Nanobody changes against an IclR family regulator

A glutamate projecting from a helix stood out at this site on an IclR family transcriptional regulator from Bacillaceae. Beside it lay a hydrophobic patch and, farther along, a positively charged edge. All structures and outcomes here came from a prediction model, and real binding may differ.

Target sequence: MLTHIGRKNPAYCTSSGKVMLAFHDGNLLEEVIQNGLQPFAKNTITNPDELRAAINKVKAQGYAVSTEELTEGTRSIAAPIRDYTGKVVSAINIVGPLQRLPDYKIPSMARILVDAAKEASERLGYDARFFR

Starting nanobody: QVQLQESGGGLVQPGGSLRLSCAASGSISRFYGMGWYRQTPGNQRELVATIYSGFPPFYADSLKGRFTISRENAENTVYLQMNSLKPEDTAIYYCKYLQLSDDWDLEEYWGQGTQVTVSS

Predicted complex (target, then binder):
């Protein structure tokens, strides 16, 4: 089995992958960068500093968006599900055609996804007030 | 437009059981999630149990295996089996339904609620 995190699925190209890169314990983001950032579509982030900035934005806002970064014409939104230690163990997401997911829909969809993720995380014992 | 019909509520003695159902009808599209919430007077709605597409069911910790959520895909219906009922389970139980429309709108619908009363 030749599965590597950065090579198996281009985690830097998907909203779920960006959630994992943003909230994973350890050096996952730097490992992905070290493996090389291949272009898959015109919007693929291939500059390491640009990727670090995008991941910092995910950390700050609490959800990730991927716009034509893996597949032309595709957009996705994801929010993190955390366990009681505060570690991200999964992501809830929506993937669809870009023309059906214009910018104006993203804020409301993200809010619903983040709320669903918080509900799932609280069931796993996560308390956001305890983790900062 | 989607309509939610909750049923199965009522009066039950402590230790008893009830099965709630929530059926979605109308402009049904792709399922994203369904769940049960409950509310007592003067308090916010609280999560009871949810099913999101692609995930196992999630339950509020206070229920500790007394409640089971299940879904019947063909009928767009979710059930909440409530066992070992206690007076503190007395509340109005609301169904929430999330779907992705054909146009990728994430739509949230709430039912009108069904009363559950647990009293000796």
């Amino acid at each position: 089995m030749l599965t590597h995190i950065g090579r198996k699925n281009p985690a830097y190209c998907t909203s779920s992958g960006k959630v994992m890169l943003a909230f994973h314990d350890g050096n996952l983001l730097e490992e992905v960068i070290q493996n090389g950032l291949q272009p898959f579509a015109k919007n693929t982030i291939t500059n390491p500093d640009e990727l670090r900035a995008a991941i910092n934005k995910v950390k700050a806002q609490g959800y990730a968006v991927s716009t034509e970064e893996l597949t032309e014409g595709t957009r996705s939104i994801a929010a993190p599900i955390r366990d009681y230690t505060g570690k991200v163990v999964s992501a809830i997401n929506i993937v669809g055609p870009l023309q059906r997911l214009p910018d104006y829909k993203i804020p409301s969809m993200a809010r619903i996804l983040v709320d669903a993720a918080k509900e799932a995380s609280e069931r796993l014992g996560y308390d956001a007030r305890f983790f900062r | 437009q989607v309509q939610l019909q909750e049923s199965g509520g009522g009066l039950v003695q402590p230790g008893g059981s009830l099965r709630l159902s929530c059926a979605a009808s109308g402009s049904i599209s792709r399922f994203y999630g369904m769940g049960w919430y409950r509310q007592t007077p003067g308090n916010q709605r609280e999560l009871v149990a949810t099913i999101y597409s692609g995930f196992p069911p999630f339950y509020a910790d206070s229920l500790k295996g007394r409640f089971t959520i299940s879904r019947e895909n063909a009928e767009n219906t979710v059930y909440l089996q409530m066992n070992s009922l206690k007076p503190e389970d007395t509340a109005i139980y609301y169904c929430k339904y999330l779907q992705l429309s054909d146009d990728w709108d994430l739509e949230e619908y709430w039912g009108q609620g069904t009363q559950v009363t647990v009293s000796s």

Numbering runs sequentially along each chain, without an antibody scheme. The target's glutamate, Glu119, initially met nanobody Tyr37, Leu47, Tyr52 and Lys96. Each mutant was made from the parent sequence, meaning the best nanobody up to that point.

Threonine in place of Asp103, in CDR3, was predicted to be damaging. The aspartate had formed salt bridges with target Arg100 and Lys105, plus a backbone hydrogen bond to the lysine. The mutant could not be placed reliably, perhaps because a neutral side chain no longer complemented this positive edge.

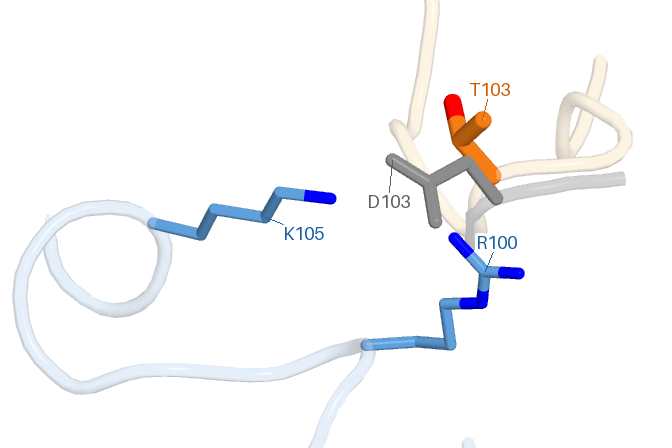
Threonine in place of Asp103 near target Arg100 and Lys105, with the old side chain gray, the new one orange and target residues blue. These views use one predicted model apiece and draw its polar contacts as dashes; a bond that most other predictions lack is treated as absent in the text.

With threonine in place of Phe55 and glutamine in place of Leu100, predicted binding was much weaker. Phe55 in CDR2 had rested against target Ile81 and Ile92, and Leu100 in CDR3 against target Ile94. No dependable complex emerged. Polar side chains probably suited these hydrophobic strands poorly, though neither change was tested alone.

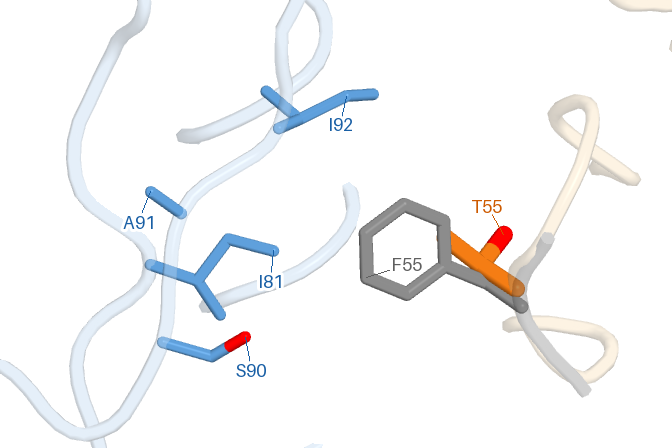
Threonine in place of Phe55, with target Ile81, Ser90, Ala91 and Ile92.

Isoleucine in place of both Tyr32 and Phe58 was disfavored by the calculation. In CDR1, Tyr32 had covered target Ile92, Ile94 and Leu113, whereas isoleucine made no lasting contact. In CDR2, Ile58 still reached target Ala120 and Arg123. Elsewhere in the nanobody, Trp104 gained packing, but Tyr52 left target Ile92 and Asp103 lost its salt bridges, suggesting a wider shift in fit.

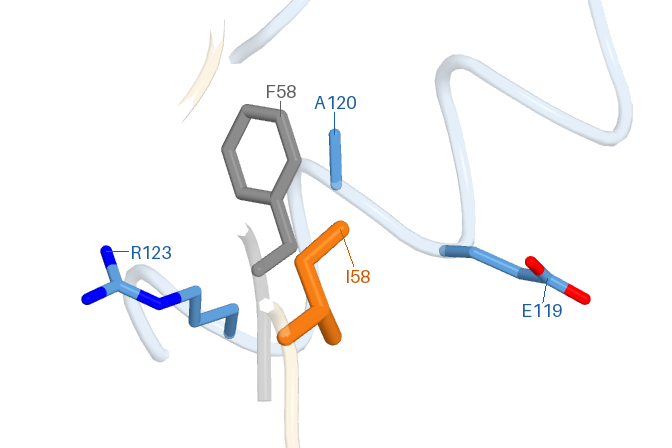
Isoleucine in place of Phe58, with target Glu119, Ala120 and Arg123.

Phenylalanine in place of Tyr32 improved predicted binding, and this mutant became the parent sequence. The ring stayed against target Ile92, Ile94 and Leu113, giving up a hydrogen bond to the backbone of target Asn93. That bond may not have repaid the cost of burying a hydroxyl among hydrophobic groups.

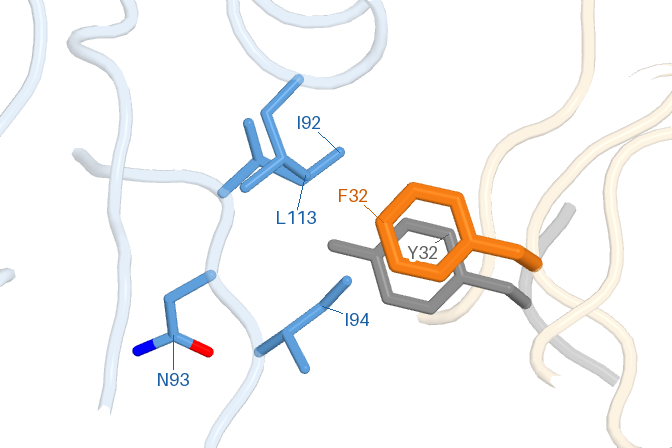
Phenylalanine in place of Tyr32, with target Ile92, Asn93, Ile94 and Leu113.

Glutamate in place of Asp102 left predicted binding essentially unchanged and was not kept. Although the backbone at this CDR3 position had bonded to target Arg100 in the starting model, neither acid held a steady contact in this comparison.

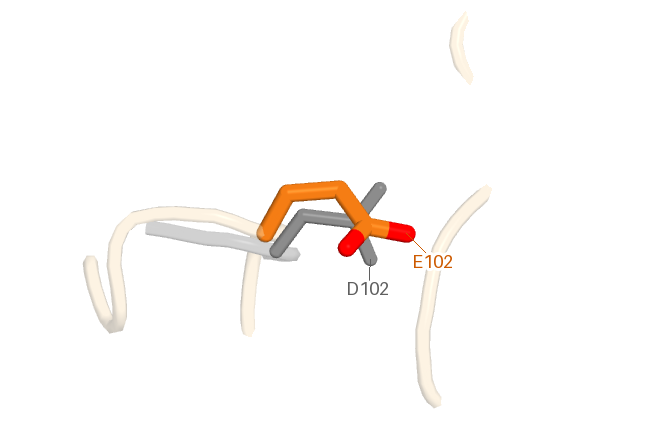
Glutamate in place of Asp102, with no target residue near enough to draw.

A mutant with isoleucine in place of Leu98, threonine in place of Ser101 and lysine in place of Glu107 was predicted to be advantageous. All three CDR3 changes entered the parent sequence. Ile98 touched target Ile112 as leucine had, and the other positions had no stable target partner before or after, so the contacts did not explain the gain.

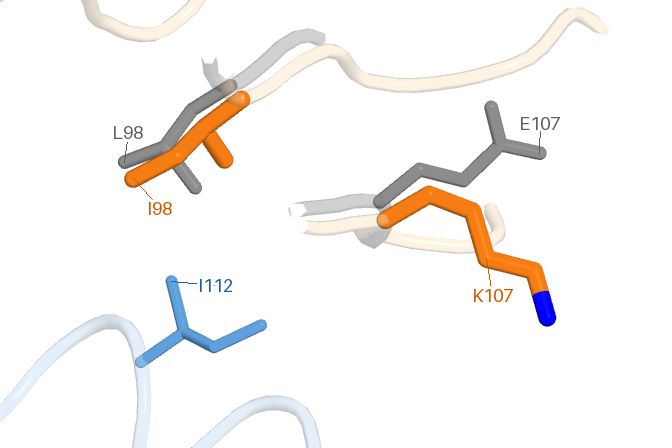
Isoleucine in place of Leu98 and lysine in place of Glu107, with target Ile112.

Methionine in place of Phe58, aspartate in place of Trp104 and isoleucine in place of Leu106 together greatly reduced predicted binding. Phe58 had lain along target Glu119, Glu122 and Arg123. In CDR3, Trp104 had hydrogen-bonded to the backbone of target Val95 and covered target Gly96, Pro97, Arg100 and Leu101, while Leu106 nestled among target Ile94, Met109, Ile112 and Leu113. The model found no convincing arrangement, plausibly because so much packing was disturbed at once.

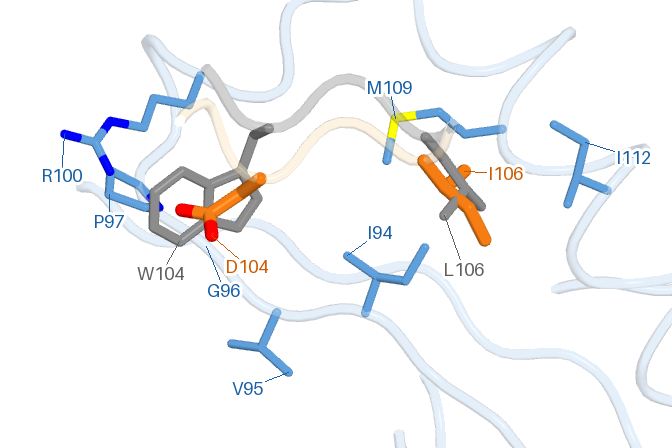
Aspartate in place of Trp104 and isoleucine in place of Leu106, with target Ile94 to Pro97, Arg100, Met109 and Ile112.

Valine in place of Trp104, on its own, was strongly disfavored by the calculation. It still touched target Arg100 and Leu101 but lost target Gly96, Pro97 and the hydrogen bond to Val95. A small branched side chain apparently could not stand in for the broad indole ring and its NH donor.

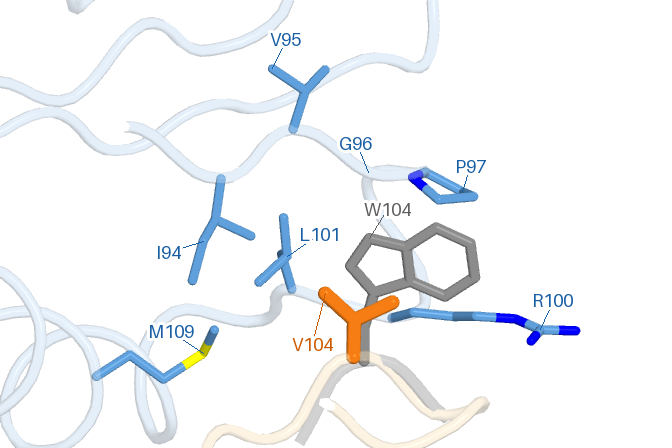
Valine in place of Trp104, with target Val95, Gly96, Pro97, Arg100 and Leu101.

For glutamine in place of Trp104 with tyrosine in place of Asp105, predicted binding was far weaker. The changes removed the indole and the neighboring CDR3 acid that had paired with target Lys105, leaving the nanobody's position uncertain. Glutamine can donate a hydrogen bond, but presumably offered too little flat surface.

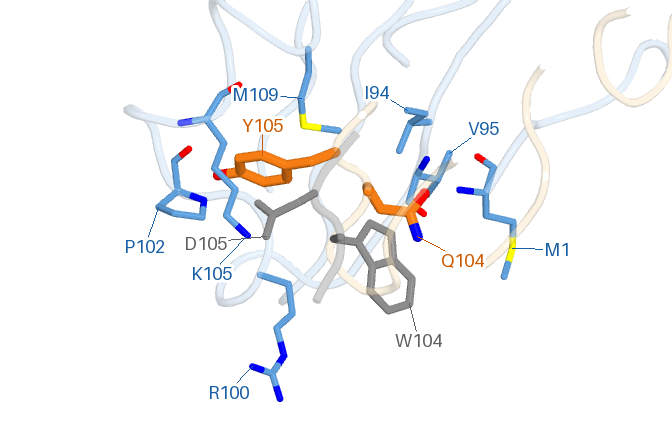
Glutamine in place of Trp104 and tyrosine in place of Asp105, laid onto the parent pose near target Val95, Arg100 and Lys105.

Aspartate in place of Thr50, glutamine in place of Ile98 and phenylalanine in place of Trp104 were jointly predicted to be very damaging. Thr50 in CDR2 had grazed target Glu119, and Ile98 had leaned on target Ile112. With no trustworthy complex to inspect, repulsion between acids, lost hydrophobic contact and the missing indole hydrogen bond all remained possible causes.

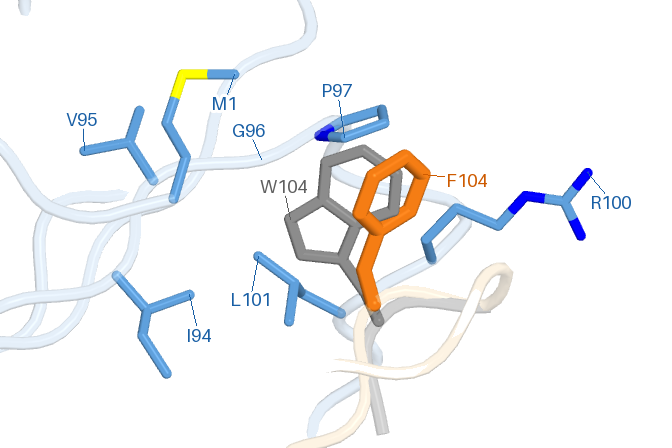
Phenylalanine in place of Trp104, laid onto the parent pose near target Ile94 to Pro97, Arg100 and Leu101.

Tyrosine in place of Phe58 with serine in place of Asp105 reduced predicted binding. Tyr58 kept target Arg123 but lost target Glu119 and Glu122, and Ser105 only brushed target Lys105, where there had been a salt bridge. Either loss could have mattered.

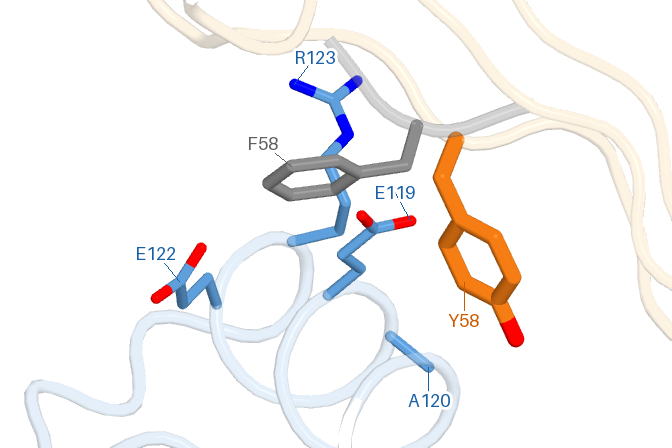
Tyrosine in place of Phe58, with target Glu119, Ala120, Glu122 and Arg123.

Leucine in place of Glu108 was predicted to be tolerated, and the parent sequence stayed as it was. This CDR3 position traded a salt bridge with target Arg111 for a glancing contact with target Ile112, which suggested that the bridge contributed little overall.

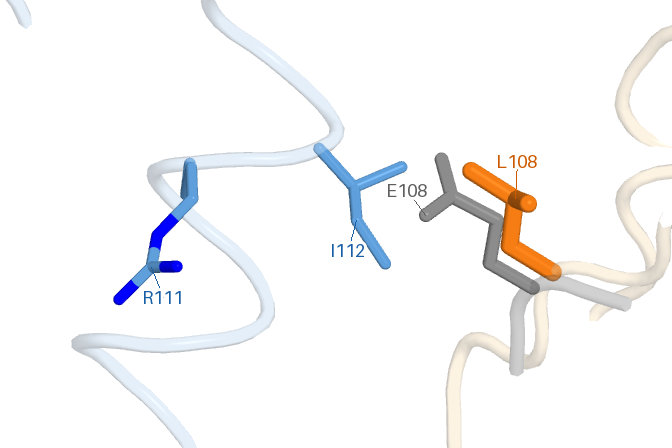
Leucine in place of Glu108, with target Arg111 and Ile112.

Tryptophan in place of Ser53, methionine in place of Phe55 and alanine in place of Trp104 made predicted binding much weaker. Ser53 in CDR2 had made no consistent contact, whereas the two lost rings had covered target Ile81 and Ile92 and the surface around target Pro97. The mutant had no well-defined placement, and the added tryptophan seemingly could not compensate.

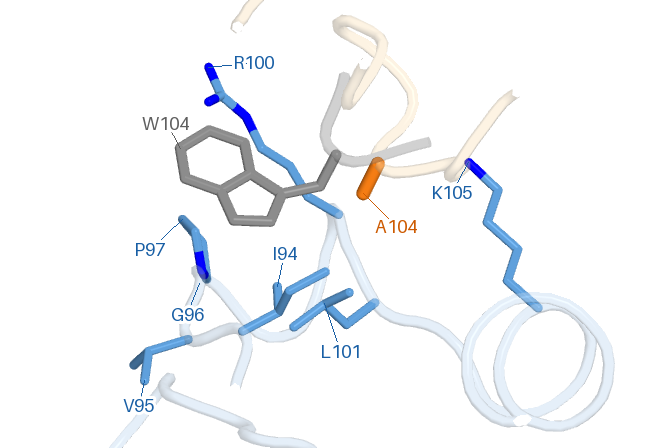
Alanine in place of Trp104, with target Ile94 to Pro97, Arg100, Leu101 and Lys105.

Valine in place of Phe32 with glutamate in place of Phe58 was favored by the calculation, and both were carried forward. Val32 let go of the hydrophobic patch, while Glu58 met target Ala120, Ser121 and Glu122 instead of Glu119, Glu122 and Arg123. Nanobody Thr50 now pressed against target Glu119 and hydrogen-bonded to its backbone, and nanobody Tyr52 reached target Ala120. Closer seating of CDR2 may have outweighed the lost CDR1 packing.

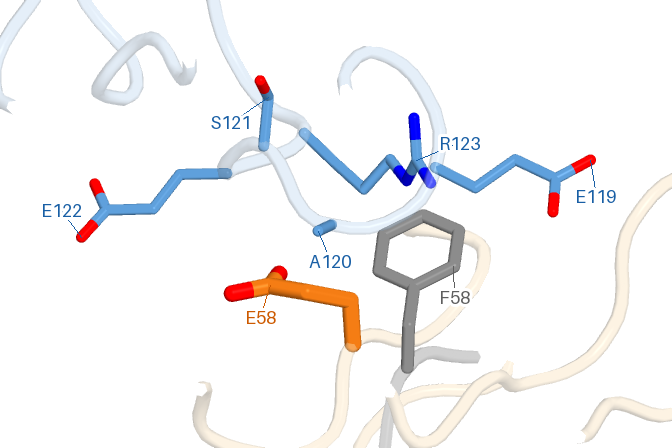
Glutamate in place of Phe58, with target Glu119 to Arg123.

With phenylalanine back in place of Glu58, predicted binding was weaker. The ring lay against target Ala120 and Arg123, losing target Ser121 and Glu122, and the new contacts of nanobody Thr50 and Tyr52 disappeared. This isolated a benefit of Glu58, at least alongside Val32, probably through fit since it formed no salt bridge.

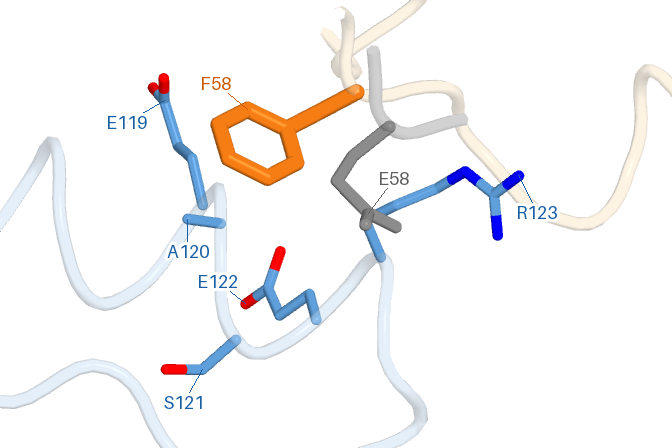
Phenylalanine in place of Glu58, with target Glu119 to Arg123.

Asparagine in place of Lys96 with tyrosine in place of Asp105 was predicted to be severely damaging. These CDR3 residues had formed salt bridges with target Glu119 and Lys105, respectively. No reliable complex was obtained, consistent with a need for charge pairing, though the two effects could not be separated.

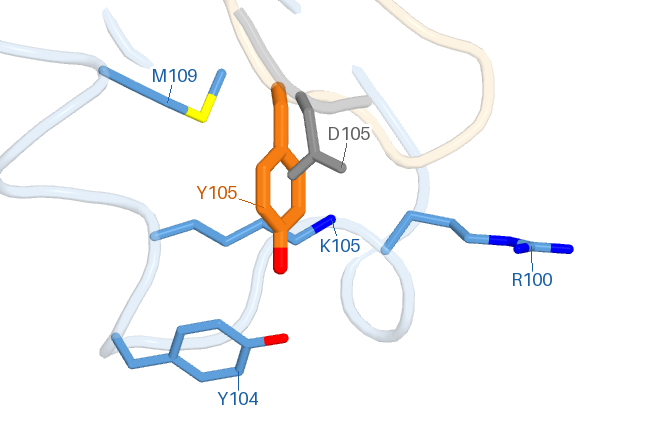
Tyrosine in place of Asp105, laid onto the parent pose near target Arg100, Tyr104, Lys105 and Met109.

The best design differed from the start by Val32, Glu58, Ile98, Thr101 and Lys107. Its predicted binding was far stronger, and its interface was modelled with confidence.

Final nanobody: QVQLQESGGGLVQPGGSLRLSCAASGSISRFVGMGWYRQTPGNQRELVATIYSGFPPEYADSLKGRFTISRENAENTVYLQMNSLKPEDTAIYYCKYIQLTDDWDLKEYWGQGTQVTVSS

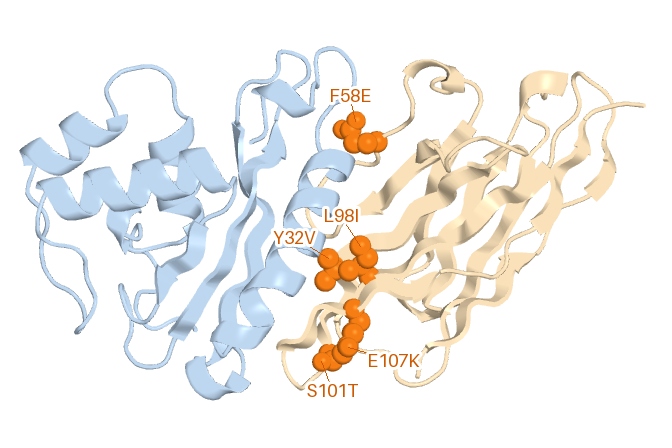
The final complex, with the target pale blue, the nanobody pale orange and side chains that differ from the start as orange spheres.

The predictions favored a binder with tryptophan at 104, covering the surface around target Pro97 and bonding to the backbone of target Val95. Hydrophobic Phe55, Ile98, Leu100 and Leu106 of the binder matched the target's isoleucine-rich patch, and acids at binder positions 103 and 105 matched target Arg100 and Lys105. Target Glu119 was held by binder Lys96 and by hydrogen bonds from binder Tyr37, Thr50 and Tyr52. Glutamate was preferred to phenylalanine at binder position 58 when 32 was valine, a pairing that needed no ring in either place. The calculations argued against replacing binder Trp104 or neutralizing Asp103 and, on the weaker evidence of combined changes, against making the binder's hydrophobic positions polar or removing the charges of Lys96 and Asp105.